Target, an endonuclease from Bacteroidota: MSEQQPYTVYALESESSGMLYIGFTEDVTRRLREHNAGKSKFTKGYRPWKLVYTEVVFGRKEARNREKFLKTSSGKKWLKEILKDGPIVQGIPASSADRE

Starting nanobody: QVQLVESGGGLVQAGGSLRLSCAVSGRTSNLQAMGWFRQAPGKEREFVAGISLITDTTYVADSAKGRFTISRDNAKNSVYLQMDSLKPEDTALYYCAAGRSWYPNPRRWEKIMDYWGQGTQVTVSS

In silico complex, binder last:
Amino acid sequence: MSEQQPYTVYALESESSGMLYIGFTEDVTRRLREHNAGKSKFTKGYRPWKLVYTEVVFGRKEARNREKFLKTSSGKKWLKEILKDGPIVQGIPASSADRE
Amino acid sequence: QVQLVESGGGLVQAGGSLRLSCAVSGRTSNLQAMGWFRQAPGKEREFVAGISLITDTTYVADSAKGRFTISRDNAKNSVYLQMDSLKPEDTALYYCAAGRSWYPNPRRWEKIMDYWGQGTQVTVSS
């Protein structure tokens, strides 16, 4: 199989507004730095941004499709759900049901 | 395809230390997170420690805080779990896991891990 170019599909959360921004890139560290330096018109007004999700996929078409899903209401709802839990809570067993 | 091989488990007395190793092989350049999970008999598998391969941030479960340290060696494609001050309740089968996704809440990382090792047994005697 030919090797397809990997892309990182990512989500940023605005620290000032809680808004989500979804994109994809070959270099998420550089791209986050660019967003926080005000180099993108859409994101500069909501700085600072923090990285809250990454996912590596192979091929630009696959990355665009995954980005499109995450931009839907269902995708954004899923992202907000995984972000709600915050940092590690006491070593309570992880299960499919949230008890605490 | 990625393969994970745990080693370093064994029998140790309470208060002792062990270092678990997880060797990663295959298509490793796109991994985003790695972690250690454990399962004691009759219990559900639980998160122990994890590391973001993007930010180098480490996460440790409260039950292991101050006693366990996760680290990595990029040159060897390996992740380690240093376990100090071991207690009998740490007795479990320990699994290494890796995923192509990451987010800062490891509570649910078990659901997003793509690759799992076979596990290495840690037994802590009183």
């Amino acid at each position: 199989m030919s090797e397809q170019q990997p892309y990182t599909v990512y989500a940023l959360e605005s620290e000032s507004s809680g808004m989500l921004y979804i994109g994809f890139t070959e270099d998420v560290t550089r791209r986050l730095r660019e967003h926080n330096a005000g180099k993108s018109k859409f994101t500069k007004g909501y700085r600072p941004w923090k990285l809250v999700y990454t996912e590596v996929v192979f091929g630009r078409k696959e990355a665009r499709n995954r980005e499109k899903f995450l931009k839907t209401s269902s995708g954004k709802k899923w992202l907000k759900e995984i972000l709600k839990d915050g940092p590690i809570v006491q070593g309570i067993p992880a299960s499919s049901a949230d008890r605490e | 395809q990625v393969q994970l091989v745990e080693s370093g488990g064994g029998l140790v007395q309470a208060g002792g230390s062990l270092r678990l190793s997880c060797a990663v092989s295959g298509r490793t350049s796109n991994l985003q997170a790695m972690g250690w999970f454990r399962q004691a008999p009759g219990k559900e598998r639980e998160f122990v420690a994890g590391i973001s391969l993007i930010t180098d941030t480490t996460y440790v479960a409260d039950s292991a805080k101050g006693r366990f340290t996760i680290s990595r060696d990029n040159a060897k494609n390996s992740v380690y779990l240093q376990m100090d001050s071991l207690k009998p309740e740490d007795t479990a089968l320990y699994y290494c896991a890796a995923g192509r996704s990451w987010y800062p809440n490891p509570r649910r990382w078990e659901k997003i891990m793509d690759y799992w090792g076979q596990g290495t047994q840690v037994t802590v005697s009183s």

The site combines target strand residues L51 to F58 with a helix and loop around I82 to G86. The nanobody's CDR3 pairs its backbone with the strand and reaches across to the helix, while CDR1 sits near target P6, V56 and F58. Residues are numbered sequentially along each chain, not by an antibody scheme. All structures and binding outcomes here are computed predictions, not measurements.

## Design 1

What does Y59L do in the binder's CDR2?

Result: Predicted binding is reduced. Y59 has no steady target contact, yet with leucine the model finds no reliable pose. The contacts do not explain the loss.

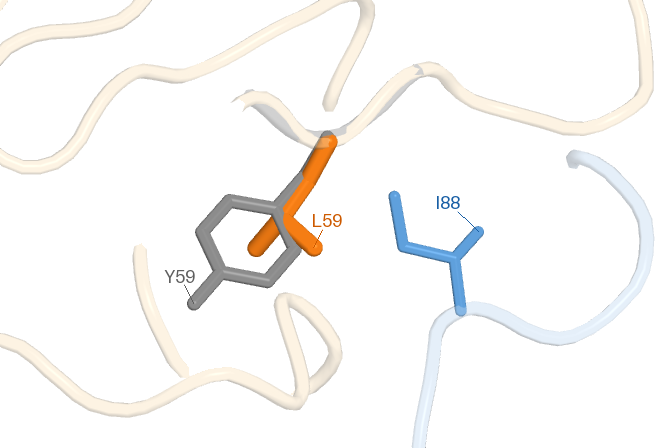
Y59L near target I88, overlaid on the earlier pose, with the old side chain gray, the new one orange and target residues blue. Only one of the repeated predictions is pictured each time, with dashes for its possible hydrogen bonds; only those that persist from model to model count as bonds in the text.

## Design 2

How does Q32L fare in CDR1?

Result: Predicted affinity falls sharply. Binder Q32 hydrogen-bonds to target T54 and rests against V56. Leucine is similar in size but cannot form that bond, which may be why no dependable pose emerges.

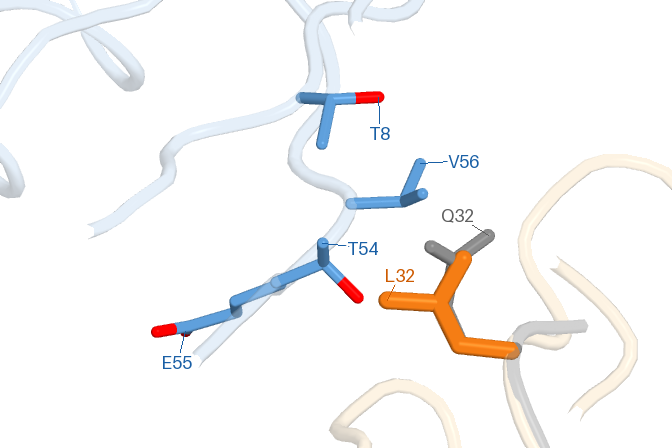
Q32L overlaid on the earlier pose, beside target T8, T54, E55 and V56.

## Design 3

What follows from Y103R in CDR3?

Result: Predicted binding is greatly reduced, and the placement becomes uncertain. The binder's tyrosine lies against target Y53 and I82, a largely nonpolar patch that probably suits a ring better than a flexible, charged chain.

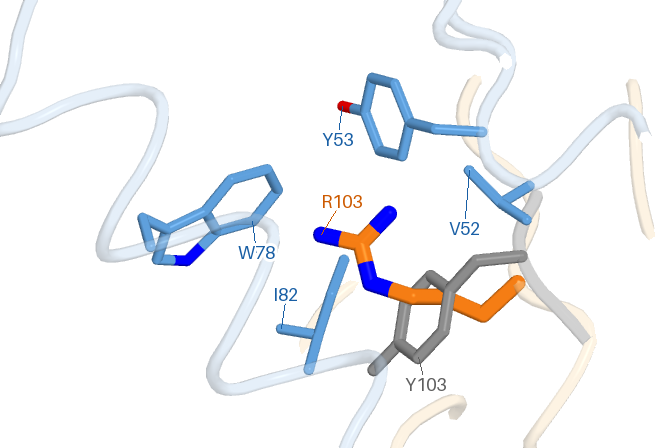
Y103R overlaid on the earlier pose, among target V52, Y53, W78 and I82.

## Design 4

What is the effect of N30Y in CDR1?

Result: Predicted affinity rises. Tyrosine touches the same target residues as asparagine, P6, V56 and F58, but its broad ring likely covers these hydrophobic side chains better than a small amide. This becomes the best design so far, and Y30 carries forward.

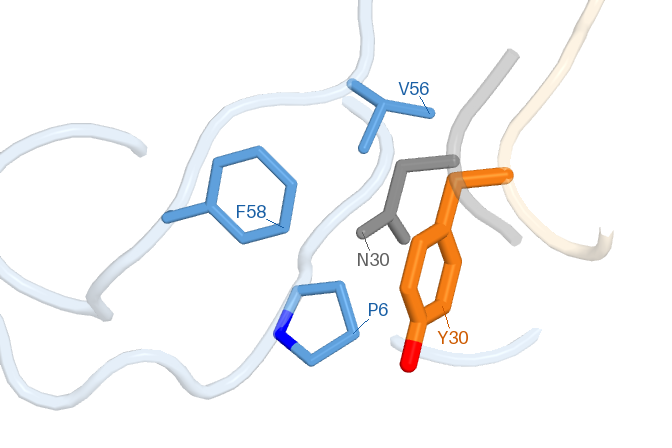
N30Y against target P6, V56 and F58.

## Design 5

How does the binder respond to Q32R?

Result: Predicted affinity drops steeply, with no reliable pose. Arginine can donate hydrogen bonds, but it is longer than glutamine and charged. Taken with Q32L, this suggests that the spot by target T54 and V56 suits a neutral polar group of glutamine's reach.

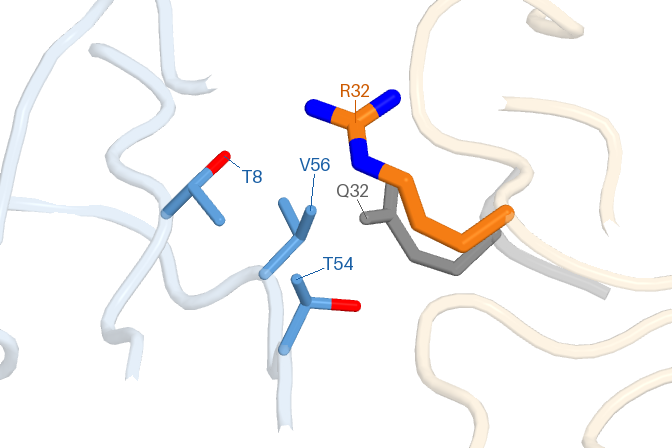
Q32R overlaid on the earlier pose, near target T8, T54 and V56.

## Design 6

What does P104S do in CDR3?

Result: Predicted binding is reduced. Proline nestles against target V52 and L83. Serine keeps the V52 contact and adds a backbone hydrogen bond to it, but loses L83. Here the new bond apparently does not repay the loss of proline's packing or rigidity.

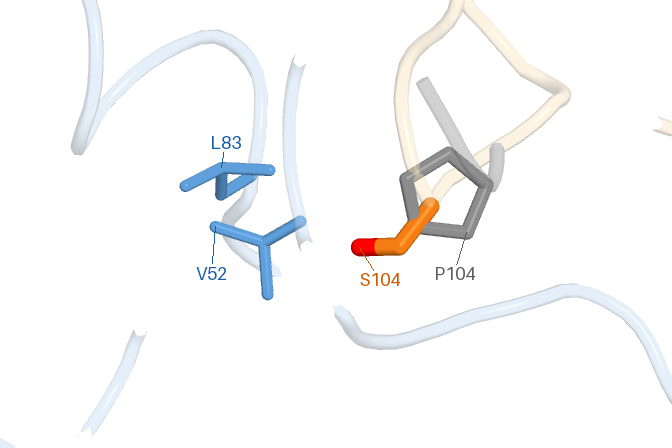
P104S beside target V52 and L83.

## Design 7

What happens with W102F, also in CDR3?

Result: Predicted affinity falls a long way. Tryptophan spreads over target L51, V52 and Y53 while its backbone bonds to T54. Phenylalanine keeps only the backbone bond, and the pose moves. In this setting the smaller ring seems unable to cover the same surface.

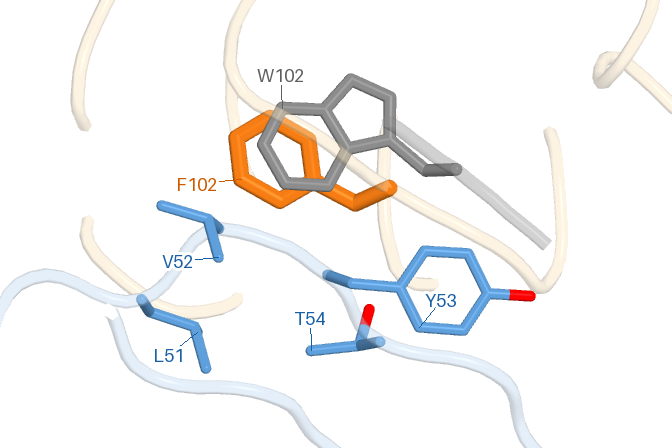
W102F along target L51, V52, Y53 and T54.

## Design 8

How does R100P affect the complex?

Result: Predicted binding is much reduced, and no convincing pose remains. Binder R100 leans on target F58 and forms a backbone hydrogen bond with V56. Proline lacks a backbone NH and restricts the chain, so it plausibly disrupts this pairing.

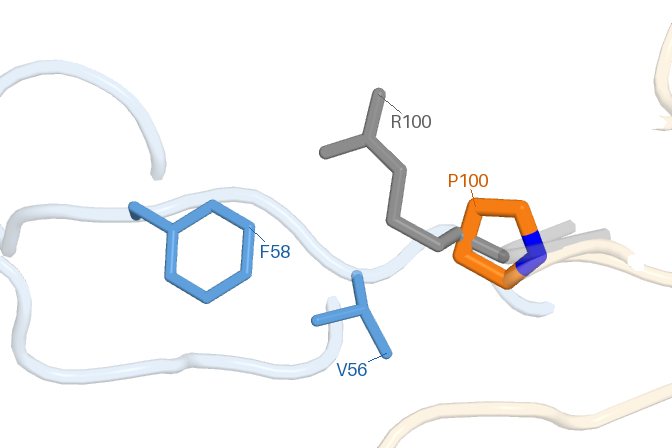
R100P overlaid on the earlier pose, by target V56 and F58.

## Design 9

What comes of R27K/D56N/Y103K, one change in each CDR?

Result: Predicted affinity falls heavily, leaving the pose uncertain. Beforehand, binder R27 touches target F58, binder D56 has no steady contact, and Y103 lies on target Y53 and I82. A charge at 103 is a suspect, given Y103R, but these changes cannot be separated.

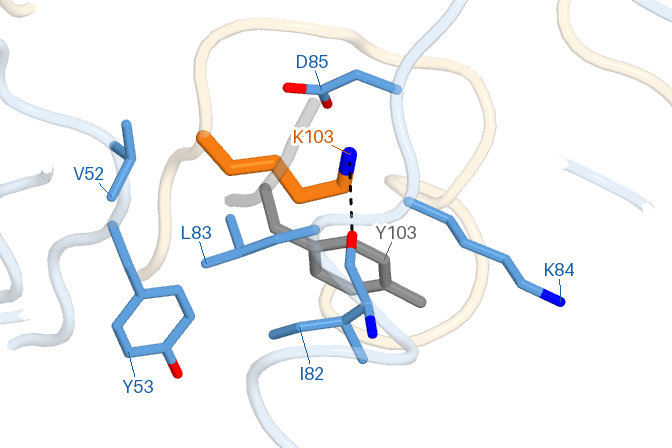
Y103K with target V52, Y53 and I82 through D85.

## Design 10

How does P104G compare?

Result: Predicted binding is reduced. Like serine, glycine gains a backbone hydrogen bond to target V52, but it packs against neither V52 nor L83, and the binder shifts. Lost nonpolar contact and a looser loop are likely costs.

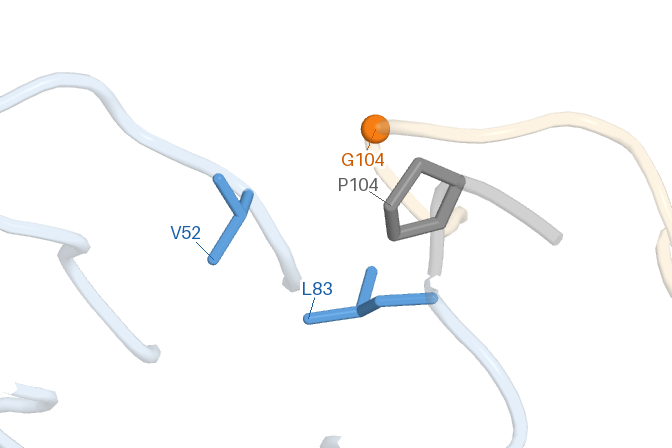
P104G near target V52 and L83.

## Design 11

What does R107S do further along CDR3?

Result: Predicted binding is essentially unchanged. Arginine forms a salt bridge with target D85 and touches P87, whereas serine holds no steady contact and the pose shifts. The bridge may add little, as is common for exposed charge pairs. The change is not kept.

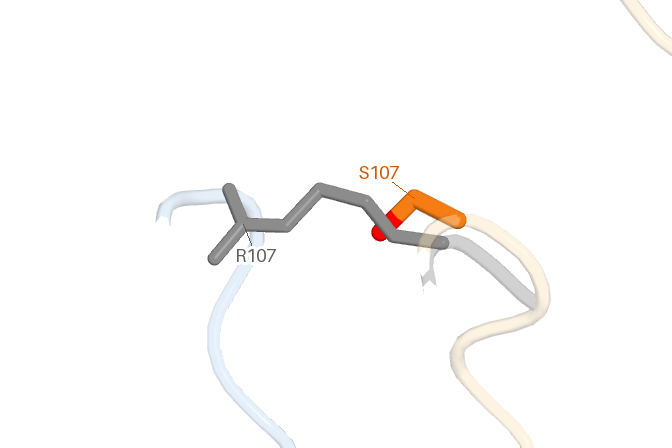
R107S with the old binder overlaid on the new pose, and no target residue near enough to draw.

## Design 12

How does Y30R/D56N/R100W fare?

Result: Predicted affinity is far lower, with no trustworthy pose. The binder trades its ring on target P6, V56 and F58 for a charge, and gains bulk at 100, where the backbone had paired with V56. Either could hurt, and a role for binder D56N, at a position without steady contact, cannot be excluded.

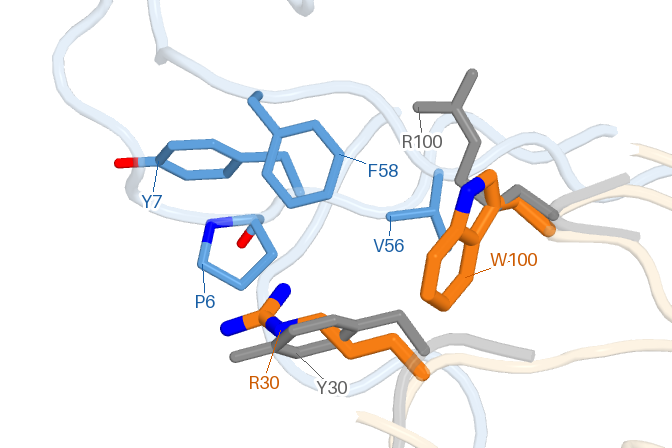
Y30R and R100W overlaid on the earlier pose, around target P6, Y7, V56 and F58.

## Design 13

What is the effect of R100L?

Result: Predicted binding is improved. Leucine preserves the backbone bond to target V56 and packs against that valine, where arginine had touched F58. A moderately sized nonpolar side chain seems to suit this hydrophobic spot. L100 joins Y30 in the best design so far.

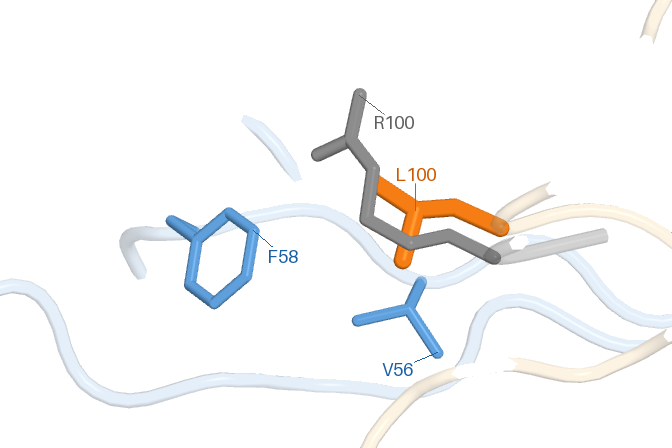
R100L beside target V56 and F58.

## Design 14

What follows from Y30G/Y103D/P104V?

Result: Predicted affinity plunges, and the model cannot place the binder with confidence. The changes remove the ring on target P6, V56 and F58, put an acid by Y53 and I82, and replace the proline on V52 and L83. Losing both aromatic contacts is a plausible cause, though no change is isolated.

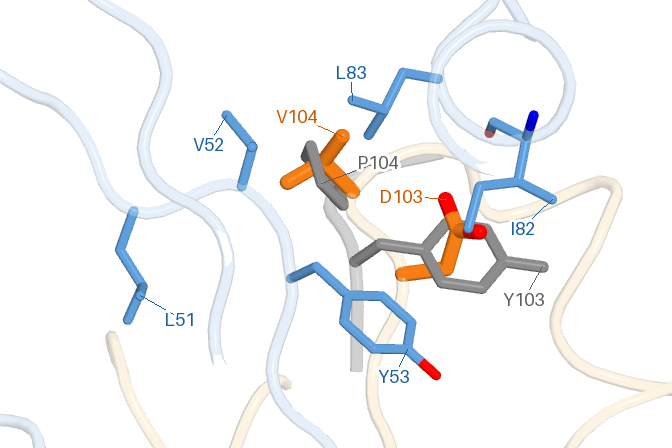
Y103D and P104V overlaid on the earlier pose, by target L51, V52, Y53, I82 and L83.

## Design 15

What does T57N/L100I/N105Y do?

Result: Predicted binding is strongly reduced. Binder 57 has no steady contact before or after. I100 keeps the backbone bond to target V56 but loses the packing there, and Y105 touches L83 and G86 where asparagine touched D85 and G86. The pose shifts, and binder S101 leaves target E55. Which change matters most is unclear.

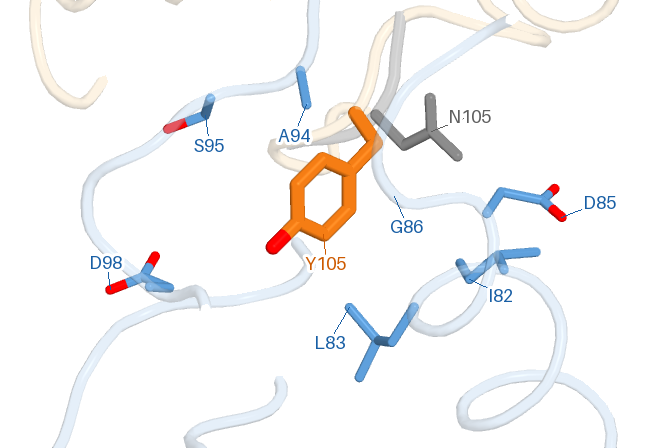
N105Y with the old binder overlaid on the new pose, near target I82, L83, D85, G86, A94, S95 and D98.

## Design 16

What happens with W102F/P104S/E110A, all in CDR3?

Result: Predicted affinity rises, and all three changes are kept. F102 gives up tryptophan's contact with target L51 but holds V52 and Y53 and adds hydrogen bonding to T54. S104 loses L83 and pairs its backbone with V52. A110 grazes target V89 and G91, where glutamate had no steady contact.

The pose shifts, bringing binder I54 onto target V28 and L51, and binder E44 onto Q90. Binder L100 and S101 stop packing on V56 and E55, respectively. W102F and P104S each lowered predicted affinity alone, before L100 was present, so their effects appear to depend on context. No single change can take the credit.

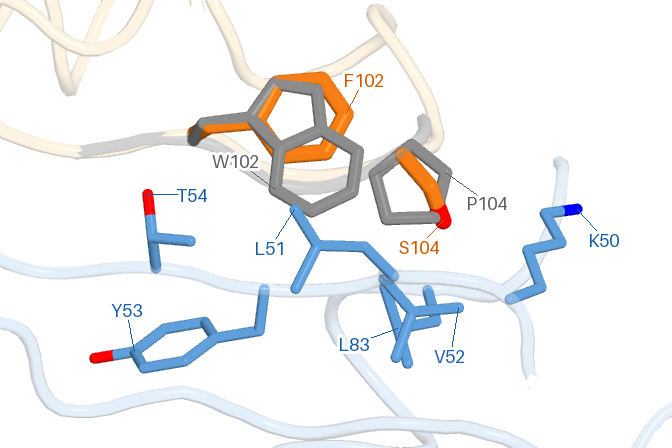
W102F and P104S with the old binder overlaid on the new pose, along target K50 through T54 and L83.

## What the target wants

Design 16 is the best overall. It carries N30Y/R100L/W102F/P104S/E110A, with a confidently modelled interface and predicted binding far better than at the start.

Final sequence: QVQLVESGGGLVQAGGSLRLSCAVSGRTSYLQAMGWFRQAPGKEREFVAGISLITDTTYVADSAKGRFTISRDNAKNSVYLQMDSLKPEDTALYYCAAGLSFYSNPRRWAKIMDYWGQGTQVTVSS

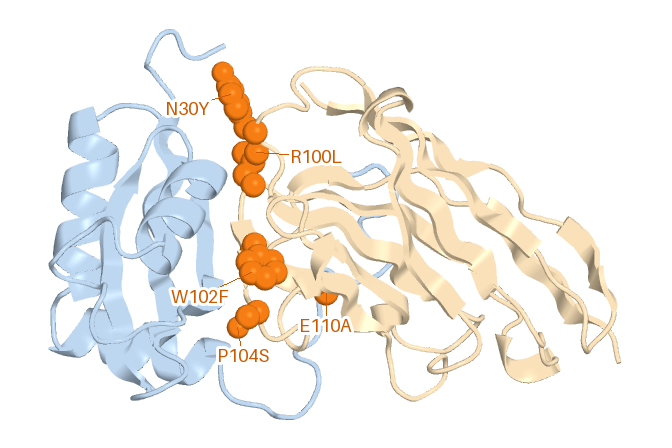
The final complex, with the target pale blue, the binder pale orange and side chains that differ from the start as orange spheres.

The predictions favor a CDR3 whose backbone at 100, 102 and 104 pairs with target V56, T54 and V52, flanked by hydrophobic packing. They favor tyrosine at binder 30 over target P6, V56 and F58, tyrosine at 103 against Y53 and I82, glutamine at 32 bonding to T54, and leucine at 100. Binder 102 and 104 are best judged together with their neighbors: tryptophan and proline beat the single replacements tried, while phenylalanine and serine do well alongside L100 and A110.

In the final model, binder N105, R107, R108 and K111 also engage the target between E81 and V89, although R107 seems dispensable in an earlier pose. The predictions disfavor a charge at binder 103, leucine or arginine at 32, proline at 100, and leucine at 59, even though Y59 makes no steady contact.